A phenylalanine in a loop of the target, subunit D of bacterial 1,2-phenylacetyl-CoA monooxygenase, offered its ring to a 79-residue helical minibinder. All structures here, and all judgments of whether binding rose, fell or held, were computed rather than measured.

Target: MDSIPVISEPLAERMARRRDSAYPALWDLLDQVKDPEIPVLSLWDLGVLQDIVVADQTVLVTITPTYSGCPALREMQQDIDSVLIAAGYAKVEIATQLAPAWSTEMISEKGRQQLLDYGIAPPVSRRGQPICCPRCASPKTQLISQFGSTACKALYCCEHCAEPFDYFKCL

Starting binder: NPEEEAEEAMRKILYYIYGLGEKLTEEEFIKLLDLMSEKDKQDMLAFFEMQYGKPKKYTKEEREAYAIGIKIIKKVLSR

Here is the predicted structure of the unmutated complex.
Amino acid sequence: MDSIPVISEPLAERMARRRDSAYPALWDLLDQVKDPEIPVLSLWDLGVLQDIVVADQTVLVTITPTYSGCPALREMQQDIDSVLIAAGYAKVEIATQLAPAWSTEMISEKGRQQLLDYGIAPPVSRRGQPICCPRCASPKTQLISQFGSTACKALYCCEHCAEPFDYFKCL
Amino acid sequence: NPEEEAEEAMRKILYYIYGLGEKLTEEEFIKLLDLMSEKDKQDMLAFFEMQYGKPKKYTKEEREAYAIGIKIIKKVLSR
Repeated sequence: MDSIPVISEPLAERMARRRDSAYPALWDLLDQVKDPEIPVLSLWDLGVLQDIVVADQTVLVTITPTYSGCPALREMQQDIDSVLIAAGYAKVEIATQLAPAWSTEMISEKGRQQLLDYGIAPPVSRRGQPICCPRCASPKTQLISQFGSTACKALYCCEHCAEPFDYFKCL
Repeated sequence: NPEEEAEEAMRKILYYIYGLGEKLTEEEFIKLLDLMSEKDKQDMLAFFEMQYGKPKKYTKEEREAYAIGIKIIKKVLSR
């Protein structure tokens, strides 16, 4: 049964910042910057890219780190820098937003579908909701380890199809 | 809620490793580990050992934090 989509307040606020921006080309340009560990998923769709402003010819990009830590964050910053420099922007600053913290509510609906298509169970909206197998949609899944290949992911096993899968952890 | 406390403890330890949070003393680290199940501590140890084996992925400071964490987790598990 399909329902009318409900967009979380943090996602709606971020979408409004992009919609109302004086610099739509910068937002579109940064859509090519992807999560280094999930290459189909842009920093925008992941909820990491929070804001872009230009002041005194400096492009200020605001990002919020996910749960997963420094190596991915450093690479994301380098990729943002490289894309903007290549497009001719000489002065780029990247600010890291720690408050409000990144939350799973910031992931776009496109981003959630991209996780599923990549074989990663997207974060559930509320604690206690079943984590469904990305392959067969069964809610009968079992946590194997809180630590998957990265700190952002947990390892689960589907009891229906007996296949392991990654879960993008809820925060 | 014990489950939520364990998850928060794991997050604090990871933030310490990556330099995103306050530095943890050994005593504070042990207090956080004591909030986790034995299985989660064992799984964290295996994860830390795997990450420590990837020297090019992490800064020197991050590798040192992983090494310290490995020692402390082993100490707690041996109690």

That ring, Phe147, lay against the binder's Met10, Asp43, Met44 and Phe47. Elsewhere, the binder's Tyr18 covered target residues Ser68 to Pro71, while its Glu7, Lys57 and Glu62 formed salt bridges with the target's Arg127, Glu37 and Arg74, respectively.

## Mutant 1

The E7Q/D43S/K57F mutant was predicted to engage the target less strongly than the starting design. Neutral Gln7 and Phe57 gave up the salt bridges to the target's Arg127 and Glu37, a plausible cause. The shorter Ser43 still reached Phe147 but lost the target's Ser145.

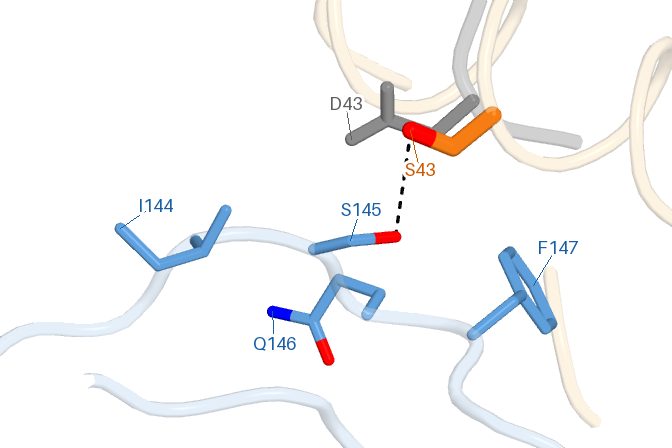
D43S beside target residues Ile144 to Phe147, with the old side chain gray, the new one orange and the target blue. Dashes in these pictures mark polar contacts in a single prediction; the description keeps to bonds found in a majority of the models.

## Mutant 2

In silico, E7D/M10F/Y58W looked like a downgrade. Asp7 kept the salt bridge, and the larger Phe10 and Trp58 reached more of the target. However, the binder's Leu14 left the target's Ala151, and its Lys39 lost a hydrogen bond to the target's Ile144 backbone. The added bulk may have shifted the fit.

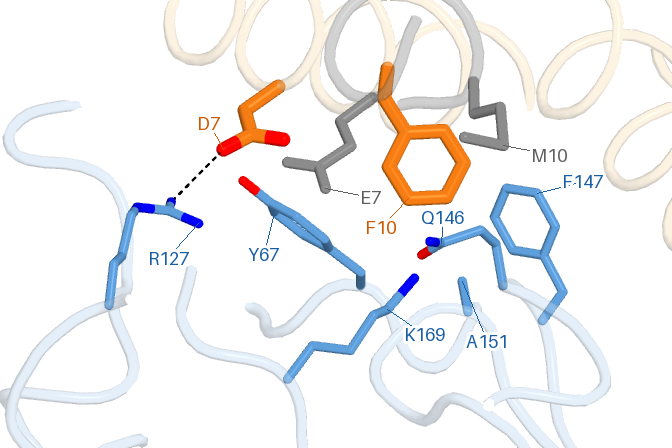
M10F and E7D with target residues including Tyr67, Arg127 and Phe147.

## Mutant 3

Predicted affinity fell sharply after E4A/K39F/Y58K, and the binder could not be placed reliably. Phenylalanine cannot supply Lys39's hydrogen bond to Ile144, and Tyr58's ring had rested on the target's Pro71, but neither mutation could be blamed individually.

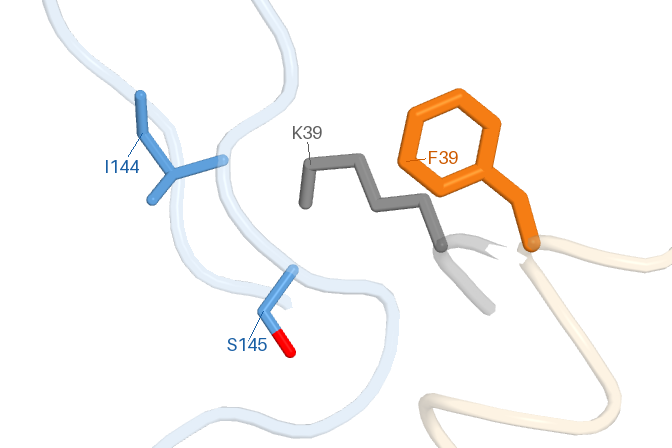
K39F near the target's Ile144 and Ser145.

## Mutant 4

The computed verdict on E4L/R11H/D43E was much worse binding, again without a trustworthy model of the complex. Arg11 had lain against the target's Tyr67, and Asp43 against Ser145 and Phe147. Shortening one and lengthening the other may have spoiled those fits.

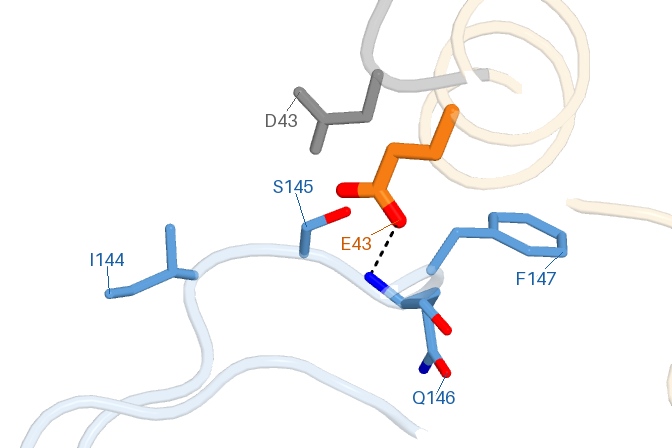
D43E beside target residues Ile144 to Phe147.

## Mutant 5

The R11Q/Y18G/M50R mutant was predicted to bind more strongly than the starting design and became the best design so far. In helix 1, Gln11 kept Tyr67 and added the target's Leu171. Gly18 surrendered the tyrosine's broad contact, and Arg50 only brushed the target's Phe147 and Gly148. Removing a ring may have relieved crowding, though the contacts did not establish this.

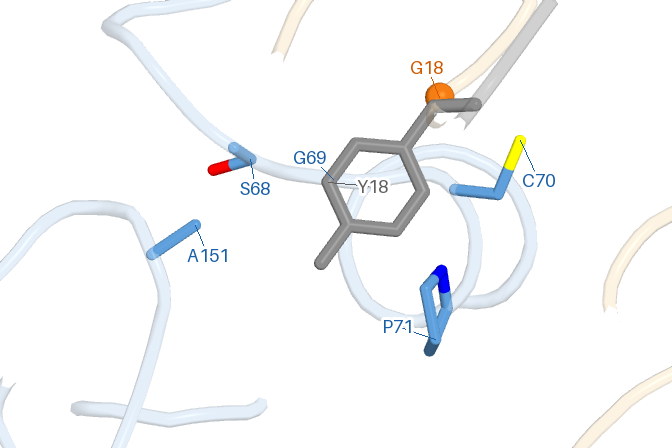
Y18G with target residues Ser68 to Pro71 and Ala151.

## Mutant 6

Checked computationally, K31E/A46S/A65P looked like a wash and was not kept. None of these positions, in helices 2, 3 and 4, held the target before or after. The binder's Glu62 settled against Arg74, while its Gln11 slipped off Tyr67.

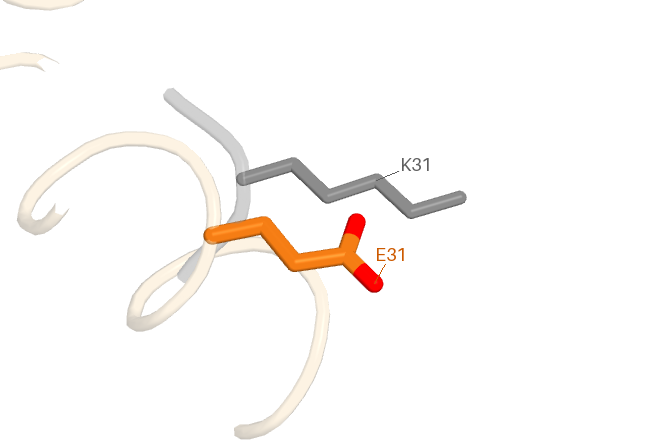
K31E, with no target residue close enough to draw.

## Mutant 7

Relative to mutant 5, expected affinity dropped steeply with Q11V/M44G/K57Y. Tyr57 preserved the lysine's contacts with the target's Pro71 and Arg74, but Val11 lost Tyr67. Gly44, lacking a side chain, hardly reached Phe147, and the binder's Asp43 also left that ring. Although the binder's Met36 moved in, poorer burial of Phe147 probably contributed.

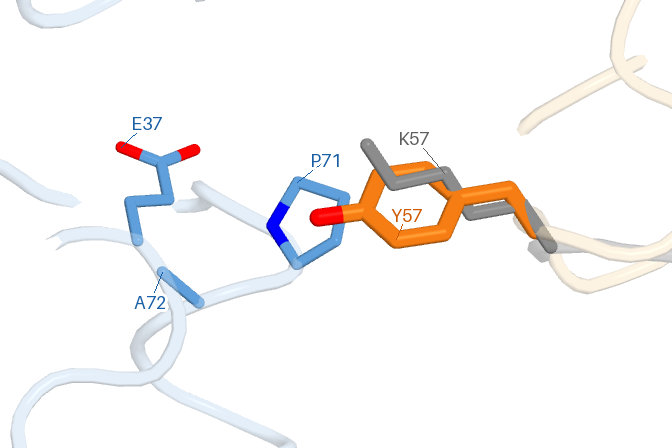
K57Y near the target's Glu37, Pro71 and Ala72.

## Mutant 8

For E3S/F47R/E62F, the predicted verdict was far weaker binding, with no dependable placement. Phe47 had nestled against the target's Phe147, Thr150 and Ala151, a largely nonpolar patch ill suited to arginine's charge. Phe62 also removed the acid that had paired with Arg74. Either could have been costly.

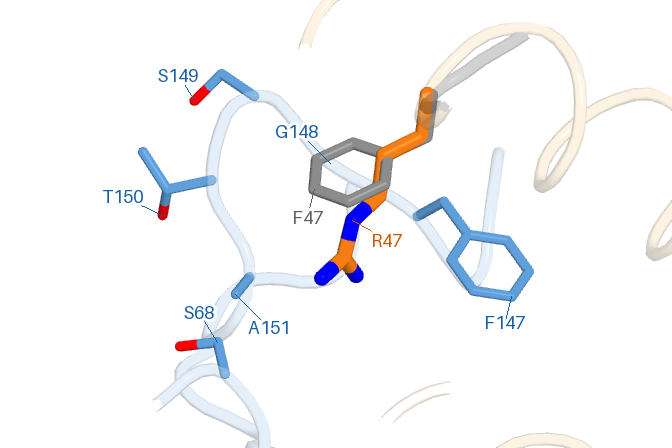
F47R with the target's Ser68 and Phe147 to Ala151.

## Mutant 9

In the model, E7R/M10Y/Q11R engaged the target far less strongly than mutant 5. Arg7 replaced a salt bridge with a positive charge near the target's Arg127, probably causing repulsion. Tyr10 kept Phe147 but lost the target's Gln146, and Arg11 merely grazed Tyr67 and Leu171.

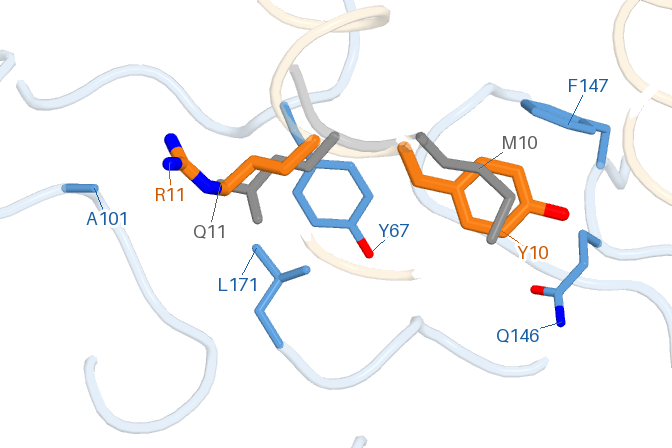
M10Y and Q11R with target residues including Tyr67, Phe147 and Leu171.

## Mutant 10

K31E/Y58R/A65P looked like an upgrade in silico and replaced mutant 5 as the best design so far. Arg58, in a binder loop, lay against Pro71 as the tyrosine had. The binder's Gly18 gained a backbone-to-backbone hydrogen bond with the target's Cys70, Asp43 regained Ser145, and Glu62 reached Pro71. Glu31 and Pro65 stayed off the interface and had brought no gain in mutant 6. That pointed toward Y58R, although A46S in the earlier mutant clouded the comparison.

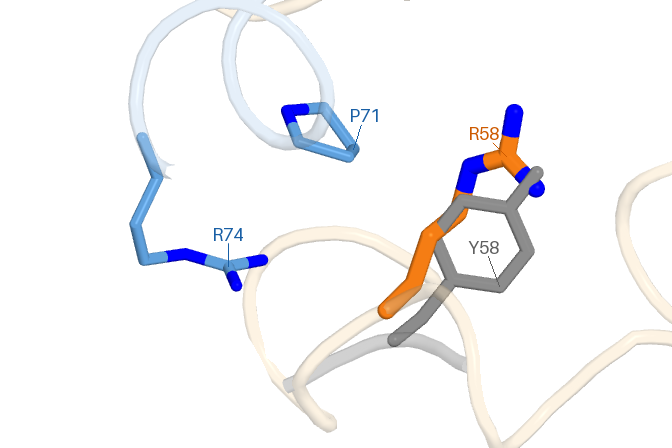
Y58R near the target's Pro71 and Arg74.

## Mutant 11

Against mutant 10, modelled affinity decreased greatly after L20Y/L35K/M44L. In the loop following helix 1, Tyr20 kept the target's Pro65 but traded Gly69 for Leu98. Gly18's hydrogen bond vanished and the binder's Leu14 left Phe147, suggesting displacement, though Leu44 still met that ring. Lys35, away from the target, might have destabilized helix 2.

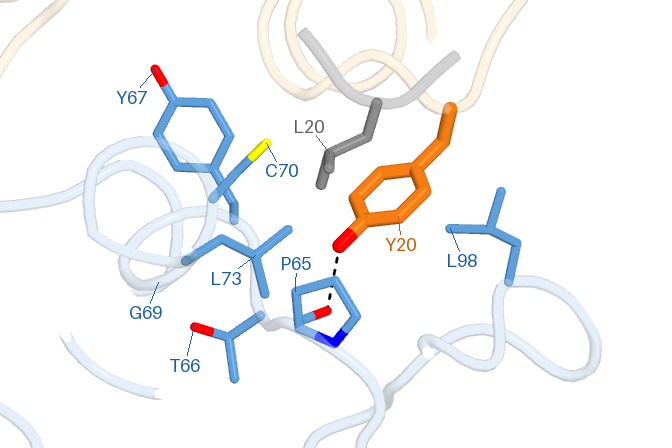
L20Y among target residues including Pro65, Gly69 and Leu98.

## Mutant 12

The computed verdict on Q11K/G18M/R58Y was much poorer binding. Lys11 held Tyr67 but lost Leu171, and Tyr58 still touched Pro71. Met18 contacted the target's Tyr67 and Gly69, but the backbone bond to Cys70 disappeared. A side chain here may have obstructed close approach of the backbones.

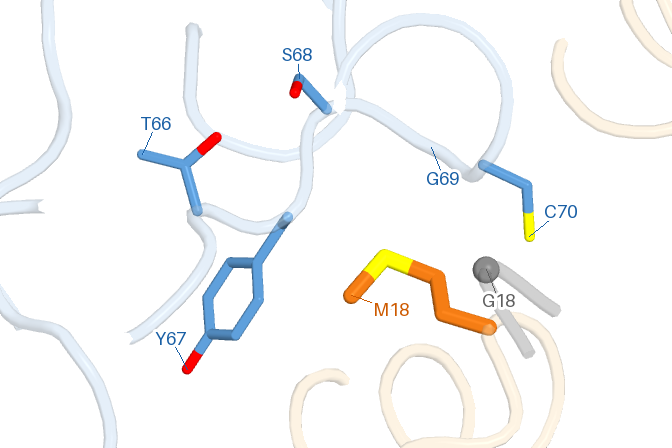
G18M beside target residues Thr66 to Cys70.

## Mutant 13

M10W/Y15V/G19V was predicted to bind far less strongly than mutant 10. Trp10 extended to the target's Lys169, but Val15 abandoned the tyrosine's contact with Tyr67, making a backbone hydrogen bond to the target's Ser68 instead. Val19 found no lasting partner. The binder's Gln11 also lost Tyr67 and Gly18 lost Cys70, so new contacts apparently failed to offset a loosened helix 1.

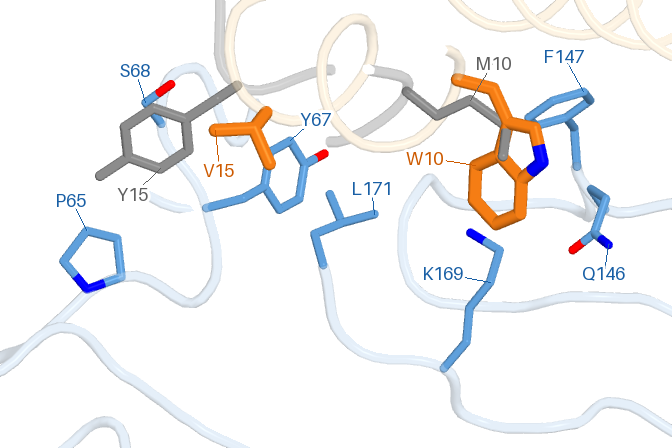
M10W and Y15V with target residues including Tyr67, Phe147 and Lys169.

## Mutant 14

Computationally, E7V/G19Y/D40P looked like a severe downgrade, leaving the binder's position unresolved. These residues had made little or no target contact in mutant 10, so lost contacts explained little. Proline might have distorted helix 3, or tyrosine crowded the binder loop near Cys70.

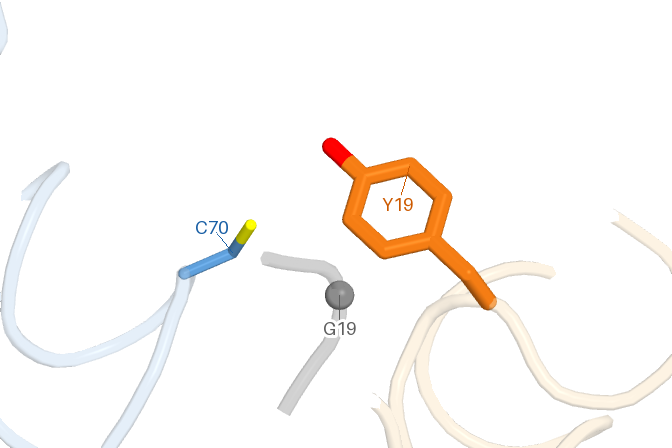
G19Y near the target's Cys70, with the mutant laid onto the earlier design's pose.

## Mutant 15

With mutant 10 as reference, predicted affinity increased after E5L/I17V/Q51E, and these mutations were kept. Leu5 and Val17 stayed off the target, and Glu51, like the glutamine, only skimmed its Ser149. The binder's Lys57 recovered its salt bridge with Glu37, while Leu14 lost Ala151. Any benefit seemed indirect, and the contacts did not identify its source.

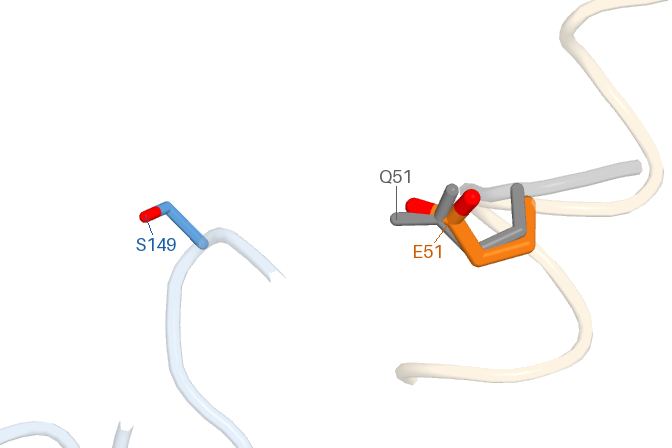
Q51E near the target's Ser149.

## What the target wanted

Mutant 15 was the best design overall, with a confidently modelled interface and predicted binding far better than at the start. It carried E5L/R11Q/I17V/Y18G/K31E/M50R/Q51E/Y58R/A65P.

Final binder: NPEELAEEAMQKILYYVGGLGEKLTEEEFIELLDLMSEKDKQDMLAFFEREYGKPKKRTKEEREPYAIGIKIIKKVLSR

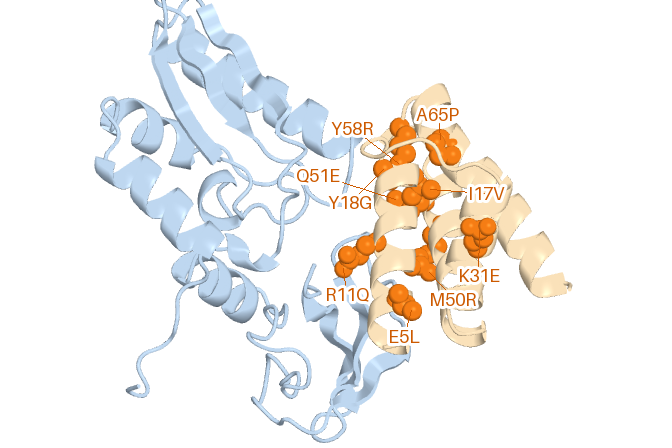
The final complex, with the target pale blue, the binder pale orange and side chains that differ from the start as orange spheres.

Because mutations came in groups, individual preferences remained inferences. The predictions favored surrounding the target's Phe147 with the binder's nonpolar Met10, Leu14, Met44 and Phe47, with Asp43 alongside. They favored the binder's Gln11 and Tyr15 against Tyr67, glycine at 18 for backbone bonding to Cys70, Leu20 against Pro65 and Gly69, and Arg58 against Pro71.

Around these, the favored design placed Lys39 and Arg50 where they could donate hydrogen bonds to the target's backbone at Ile144 and Gly148. Its Glu4, Lys57 and Glu62 complemented the target's Arg127, Glu37 and Arg74.

The predictions argued against uncovering Phe147, bringing positive charge near Arg127, enlarging binder position 10, or adding bulk at binder positions 18 to 20. Larger side chains often reached more of the target in mutants whose predicted binding nevertheless fell.